Editing a minibinder against a PTS EIIB type-4 domain

The target is a PTS EIIB type-4 domain-containing protein from Bacillota, possibly just one domain of it: MGKNFIRVDDRLIHGQIITKWAINLEIKNIVAIDDKTAANPMLKSIMTMSVPKNYKTYMCSMAESKEMIEKLDSEEGNNLIIVRFPSLLKELCRNEFRPQWINIGNVSKKEGAQYEITHNVFLSDADIEILEVLHGEGLKISFQLVPDTPLITWDKERHKYVRE

The starting binder is a three-helix design of 79 residues: GMSSKERLEKIREMLMGGDYEGYFKAVRELRDDIDRRYDEAGPDDEEKRKEILKEKAEVEKAAAKIVDDFLEKLRKEQQ

Folding the sequences together gives this model.
Amino acid sequence: MGKNFIRVDDRLIHGQIITKWAINLEIKNIVAIDDKTAANPMLKSIMTMSVPKNYKTYMCSMAESKEMIEKLDSEEGNNLIIVRFPSLLKELCRNEFRPQWINIGNVSKKEGAQYEITHNVFLSDADIEILEVLHGEGLKISFQLVPDTPLITWDKERHKYVRE
Amino acid sequence: GMSSKERLEKIREMLMGGDYEGYFKAVRELRDDIDRRYDEAGPDDEEKRKEILKEKAEVEKAAAKIVDDFLEKLRKEQQ
């Protein structure tokens, strides 16, 4: 009966950042969802080495993730769920899955990403639309690289990027 | 023998050079050696154990950075 937290980070796992969040949120399990990484056993093993052994780390595909999260939801302990891009959030939150919050931690600038929300987060029009859907469903969305980063919320920032 | 710092440098060289089996073995051996030294110090030598735990924390931090740097290298090569 633990809490679920979703983080978007296009690096997937960055050991020191993930550890700071894991301590702050009292995480037991880390679930990293990335189809390419899940298909590469060597990469999975190497990425796991950057996470302290006291956290259970699962590297799975999006298809595998729903059953994995369901299993962990039936157990005690908090879960940190990580995806690389905002575009994955709609599928992850489908079927009334309701995380405690969604943290957009790091999204590097790429083609079509014209909106700089923070120094670490660059979003496209498509990304903005996804955040609006999730916000309309009542999901809390924040922008923090690490827990010490001053809190920025989509609720407060959205007026800058969305016409009414 | 080699210091933890010198071992970490060789560990970095193994990972960056693609010697993954050597990398995993060297990391495991470094961690095991630190744990062995902690156990051998005994519970009565608290100052020695505190020093070893500080070293362990520094080693784990450095090992995580080595992996982060390697993953960054892979990401740049795919761009």

The site centers on a largely hydrophobic target helix carrying Met42, Ile46, Met47, Met49 and Ser50, with the more polar His14, Gly15 and Gln16 alongside. The binder's first two helices meet the hydrophobic side, and its third spans both parts. Every structure and outcome here is a computed prediction, untested by experiment. Each variant is built on and compared with the reference, the best design so far.

We begin with R7H, Y23F, R36K and V67L. Binder Tyr23 rests on target Met49 and binder Val67 on target Ile46 and Ser50, while neither arginine makes steady contact. The variant is predicted to reduce affinity. It has no reliable pose, so new contacts cannot be read. A longer side chain at 67 might crowd the target helix, but no edit can be singled out.

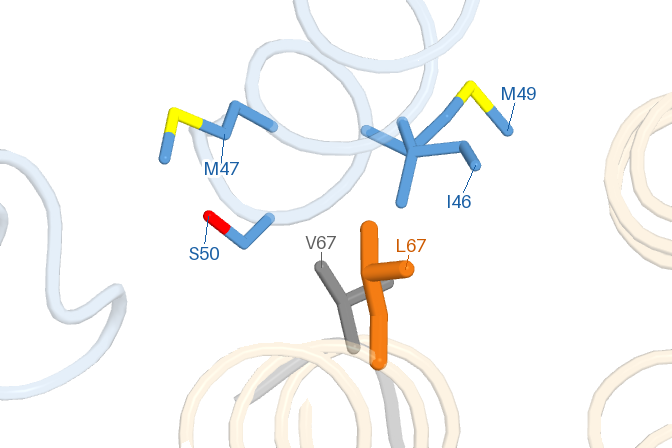
V67L, with the variant laid onto the earlier pose, near target Ile46, Met47, Met49 and Ser50; in close-ups the old side chain is gray, the new one orange and the target blue. The close-ups each come from a single predicted structure, whose polar contacts are dashed; the text counts only contacts that most of the models share.

Next come S3T, K5E, E13N and L71V. Of these binder residues only Leu71 touches the target, at Met47. The binder is expected to grip more loosely than the reference. Again its placement is uncertain. Valine may fall short of Met47, though the other edits could also matter.

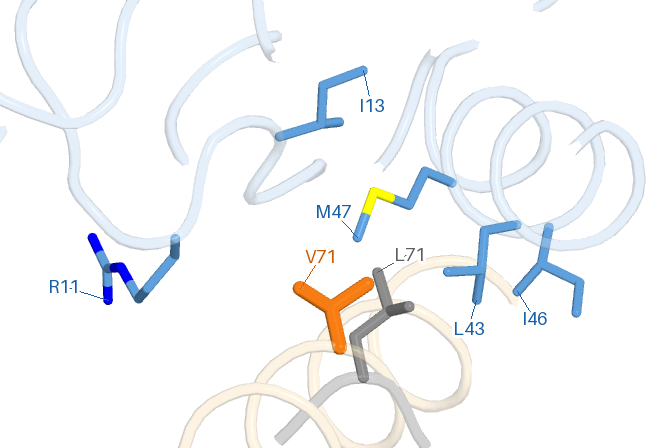
L71V beside target Arg11, Ile13, Leu43, Ile46 and Met47.

The next variant combines D45N, A63I, F70Y and Q78E. Binder Phe70 lies against target Ile46, and the others have no steady partner. Predicted affinity is greatly improved, and this becomes the reference, with all four edits. Binder Tyr70 stays on Ile46, Ile63 grazes target Met49 and Ser50, Glu78 grazes target Lys36, and Asn45 stays clear. More changes elsewhere: binder Arg31 now packs on target Lys53, binder Asp32 forms a salt bridge with that lysine, and binder Asp68 hydrogen-bonds to the backbone of target Gln16, while binder Ala64 leaves Ser50. The edits may together seat the binder better, but the credit cannot be divided.

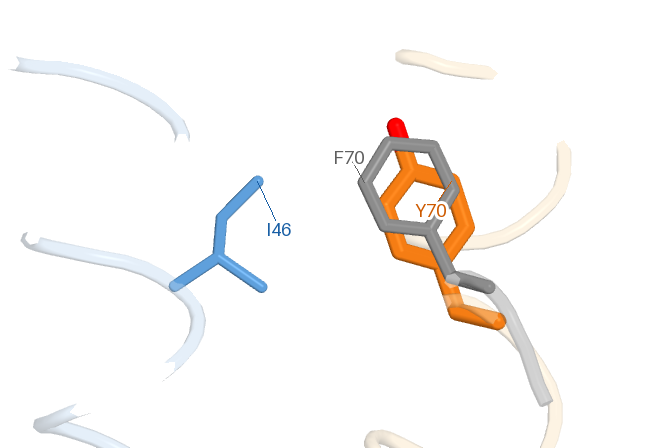
F70Y beside target Ile46.

Then we have Y23N, E60L, D68Y and L71R. Binder Tyr23, Glu60 and Leu71 touch target Met49, Pro52 and Met47 respectively, and binder Asp68 hydrogen-bonds to target His14, Gln16 and the backbone at Gly15 and Gln16. In the model this sharply reduces affinity, leaving no dependable pose. Tyrosine is unlikely to replace a carboxylate's hydrogen bonds, and polar residues at 23 and 71 are poor partners for methionine, so several causes are plausible.

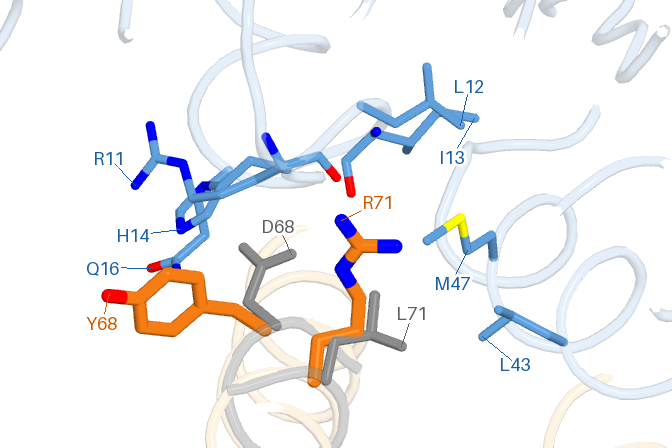
L71R and D68Y, with the variant laid onto the earlier pose, near target Arg11, Ile13, His14, Gln16 and Met47.

R31L, E60N, I63L and L71M follow. Binder Arg31 hydrogen-bonds to the backbone of target Met49 and Val51 and leans on Lys53. Binder Glu60 touches target Pro52, Ile63 brushes the target helix, and Leu71 sits on Met47. The predicted grip is much looser. Binder Leu31 and Leu63 make no steady contact, and the Asp32 salt bridge and Ala64's contact with target Gln16 disappear. Binder Asn60 keeps Pro52, and Met71 spreads across target Leu43, Ile46 and Met47. I suspect the lost arginine, since a leucine side chain cannot donate hydrogen bonds.

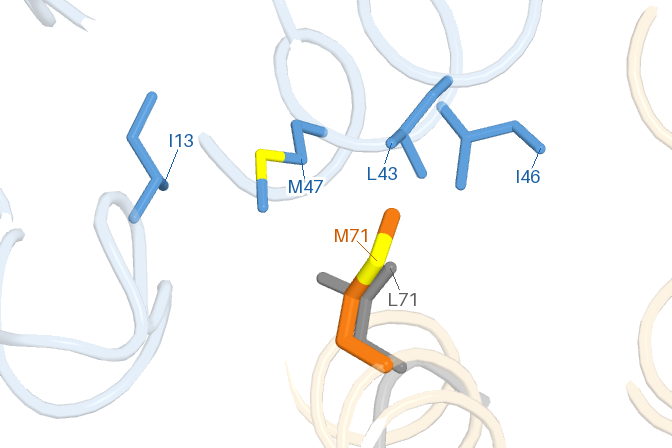
L71M beside target Ile13, Leu43, Ile46 and Met47.

M14Y and G22N change two binder residues without steady target contacts. Computed affinity is essentially unaltered, and the reference stays. Neither new side chain engages the target either, which probably explains the indifference.

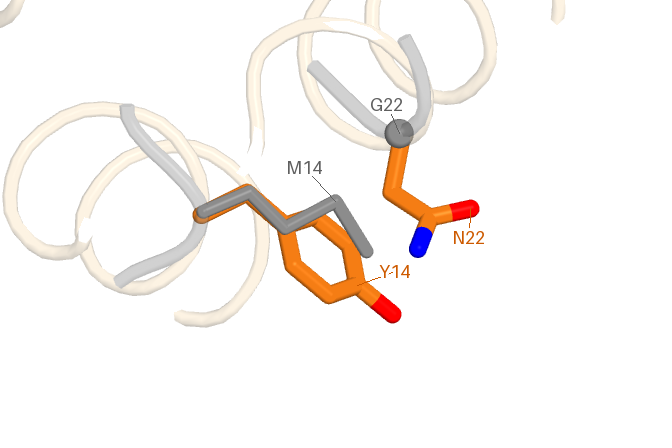
M14Y and G22N, with no target residue close enough to draw.

A64S is made alone, at an alanine that fits against target Gly15 and Gln16. The model makes this a strongly affinity-reducing change. Binder Ser64 keeps Gly15 and even hydrogen-bonds to the backbone of Gln16, so the contacts do not explain the loss. Perhaps stripping water from a hydroxyl in this close approach costs more than the bond returns, or serine supports the helix less well.

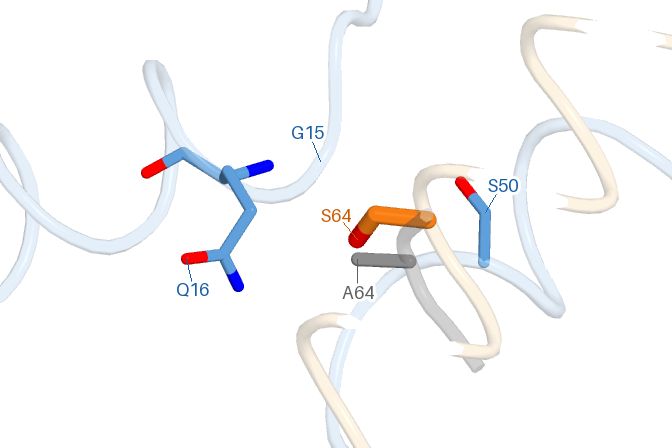
A64S beside target Gly15, Gln16 and Ser50.

E29D and A62G alter binder positions in the second and third helices, neither steadily touching the target. The binder is predicted to hold more tightly, and both edits enter the reference. The new residues make no steady contact either, so the interface offers no explanation. Both usually favor helices less than the residues they replace, so I would not generalize from this.

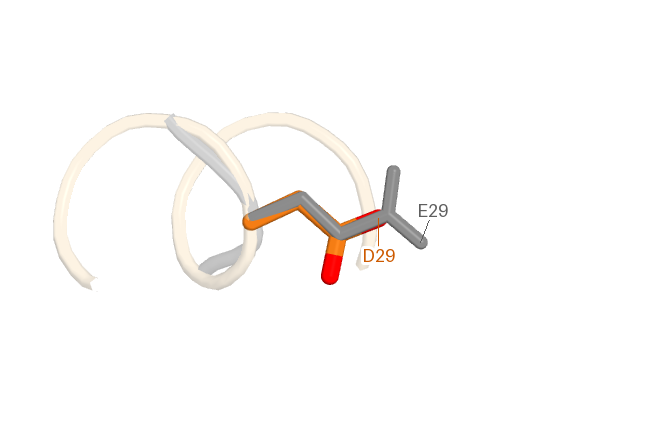
E29D, with no target residue close enough to draw.

Y23F now appears by itself. In the current reference, binder Tyr23 touches target Ile46 and Met49. Predicted affinity is improved, and the edit is carried forward. Phe23 keeps Met49, though not Ile46. The ring probably suits the methionine, while the hydroxyl has little to offer on this greasy surface. The same edit was in the first variant, which shows how little a group's outcome says about each member.

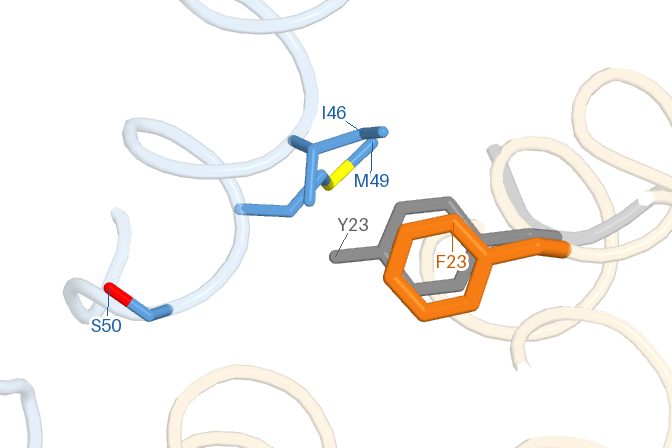
Y23F beside target Ile46, Met49 and Ser50.

The next set is V27F, R31S, L71F and R75Y. Binder Val27 touches target Met49, Arg31 holds the backbone of Met49 and Val51, Leu71 meets Met47, and Arg75 lies against target Arg11. The variant is computed to reduce affinity heavily. The pose shifts. Binder Phe27 retains Met49, Phe71 covers target Leu43, Ile46 and Met47, and Tyr75 reaches target Arg11, Met47 and Arg84 and hydrogen-bonds to Thr37. But Ser31 has no steady partner, binder Asp32 and Asp35 both lose salt bridges to target Lys53, and binder Phe24 leaves target Met42. The added packing apparently cannot offset these losses.

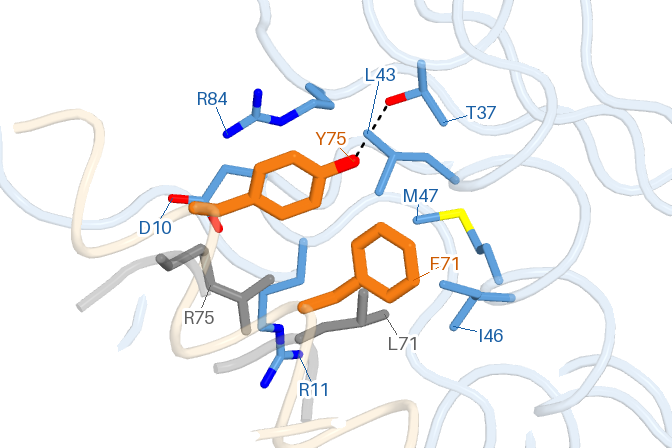
R75Y and L71F near target Arg11, Thr37, Leu43, Ile46, Met47 and Arg84.

Now take F23I, V27L, D35E and E60D. Binder Phe23 and Val27 share target Met49, Asp35 pairs with target Lys53, and Glu60 touches target Pro52. The expected grip is far weaker than the reference's. Binder Leu27 and Asp60 keep their partners, but Ile23 loses steady contact and Glu35 only skims Lys53. Binder Leu15 and Phe24 also come off target Ile46 and Met42 respectively, although binder Ile63 gains Met49 and Leu71 gains Ile46. Conservative swaps may thus disturb the fit, though which matters most is unresolved.

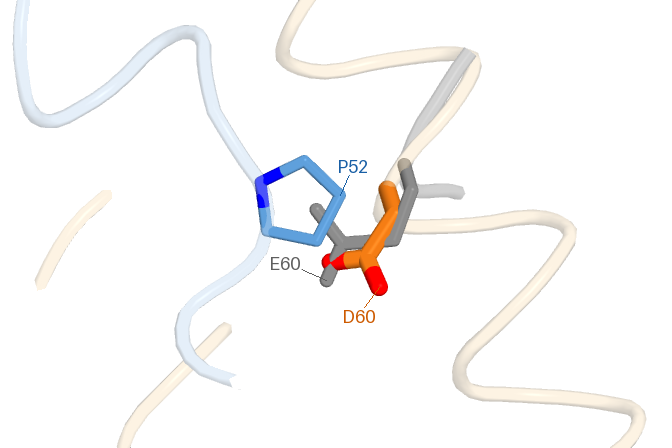
E60D beside target Pro52.

Y70W and L71Y enlarge the binder residues lying on target Ile46 and Met47. Modelled affinity is about the same, so neither is kept. Binder Trp70 adds target Leu43, and Tyr71 touches target Arg11, Leu43 and Met47 while hydrogen-bonding to Arg84. Binder Phe23 picks up Ile46, but binder Arg75 comes close to the like charge of target Arg11. There seems to be room for large rings here, with repulsion possibly cancelling their benefit.

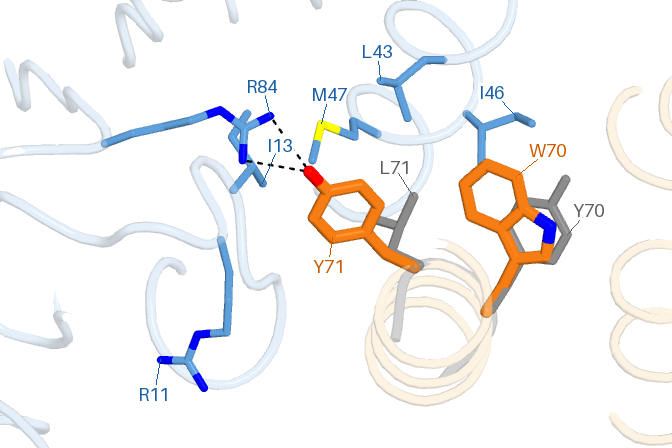
L71Y and Y70W near target Arg11, Ile13, Leu43, Ile46, Met47 and Arg84.

Y20M, A64Q, V67Y and L71V come together. Binder Tyr20 covers target Met42 and Ile46, Ala64 meets Gly15 and Gln16, Val67 meets Ile46 and Ser50, and Leu71 meets Met47. This is predicted to lower affinity severely. No trustworthy pose emerges. Bulk at 64 and 67 could hold the third helix off the target, although the changes at 20 and 71 may contribute.

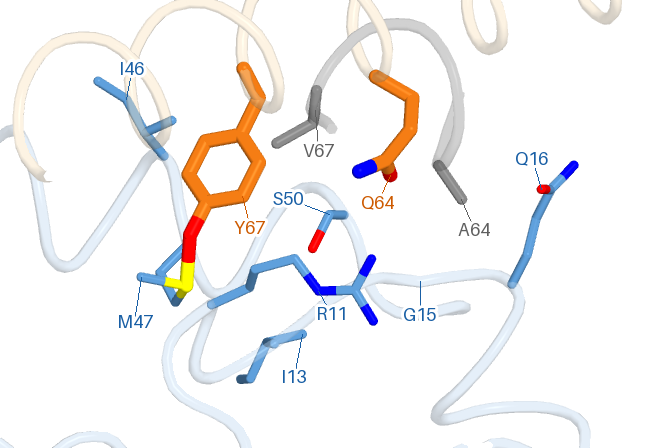
V67Y and A64Q near target Gly15, Gln16, Ile46, Met47 and Ser50.

V27I adds one carbon to a binder side chain resting on target Met49. The binder is expected to grip about as tightly as the reference, which is retained. Ile27 keeps the same partner, suggesting that the extra carbon is accommodated but finds nothing useful.

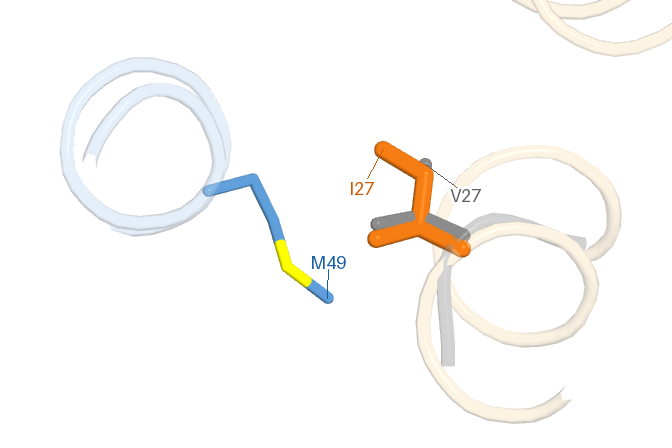
V27I beside target Met49.

L15Y replaces a leucine in the binder's first helix that reaches target Ile46. Predicted affinity is badly compromised. Tyr15 makes no steady target contact, while binder Leu71 gains Ile46 and binder Arg75 approaches target Arg11, another positive charge. The longer, rigid ring probably cannot fit where leucine does, and may disturb the binder's own packing.

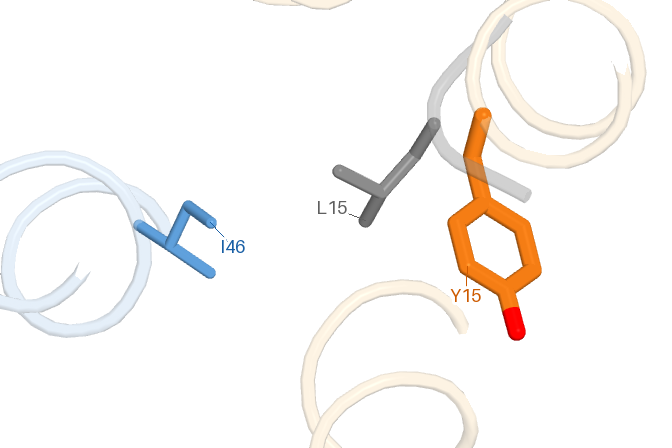
L15Y beside target Ile46.

Another variant carries M14Y, F23W, E46P and K50A. Among these binder residues only Phe23 has a steady partner, target Met49. The computed effect is a reduction in affinity. Trp23 merely brushes target Ile46 and Met49, and the others remain out of contact. Tryptophan may be too large to settle there, but proline could also perturb the binder's third helix.

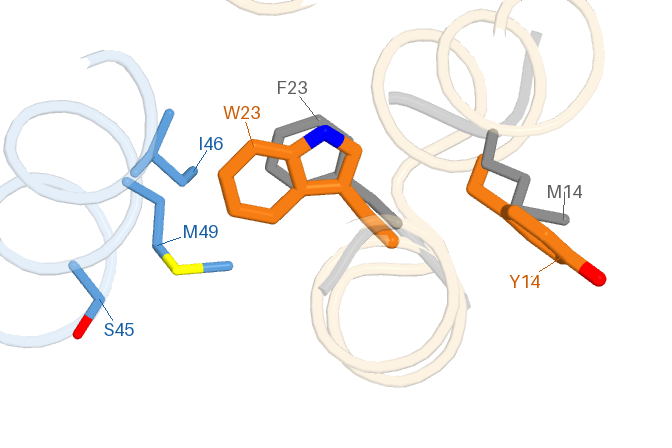
F23W and M14Y, with target Ser45, Ile46 and Met49.

R31H changes only the arginine that bonds to the backbone of target Met49 and Val51 and packs on Lys53. The binder is predicted to hold far more loosely. His31 hardly reaches Lys53, and the backbone bonds are gone. Binder Asp32 and Asp35 lose their salt bridges and Glu60 leaves target Pro52. Binder Ala64 gains target Ser50 and Arg75 bonds to target Ser108, without making up the loss. Together with the leucine and serine variants, this suggests that arginine's reach and hydrogen-bond donors secure this whole edge of the interface.

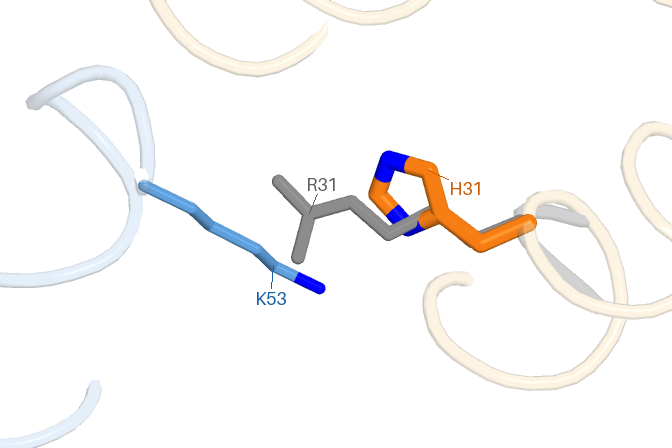
R31H beside target Lys53, with the old binder laid onto the new pose.

The best design overall is the reference established by Y23F, which also carries E29D, D45N, A62G, A63I, F70Y and Q78E. It is predicted to bind far better than the start, with a confidently modelled interface. Its sequence is: GMSSKERLEKIREMLMGGDYEGFFKAVRDLRDDIDRRYDEAGPDNEEKRKEILKEKAEVEKGIAKIVDDYLEKLRKEEQ

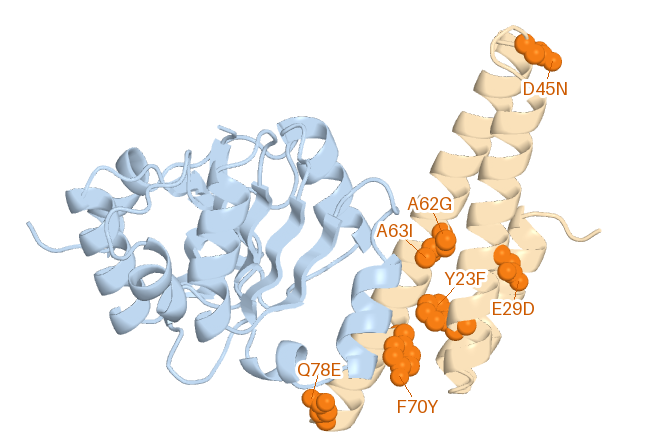
The final complex, with the target pale blue, the binder pale orange and side chains that differ from the start as orange spheres.

The predictions favor a close hydrophobic fit around target Met42, Ile46, Met47 and Met49. On the binder, that means leucine at 15, phenylalanine in preference to tyrosine at 23, and valine or isoleucine at 27. Binder Tyr20, Phe24, Val67, Tyr70 and Leu71 complete the surface, although none is tested alone. Larger rings at 70 and 71 are tolerated together without predicted gain.

Polar contacts flank this patch. On one side the models favor binder Arg31 bonding to the target backbone, with Asp32 and Asp35 pairing with target Lys53. On the other they favor a small, nonpolar Ala64 against target Gly15 and Gln16, with binder Asp68 supplying hydrogen bonds there and to target His14. The clearest things to avoid, each shown by a single edit, are histidine at 31, serine at 64 and tyrosine at 15. Shorter replacements for Arg31 and added bulk at 67 are also suspect, and extra contacts elsewhere do not reliably raise predicted affinity.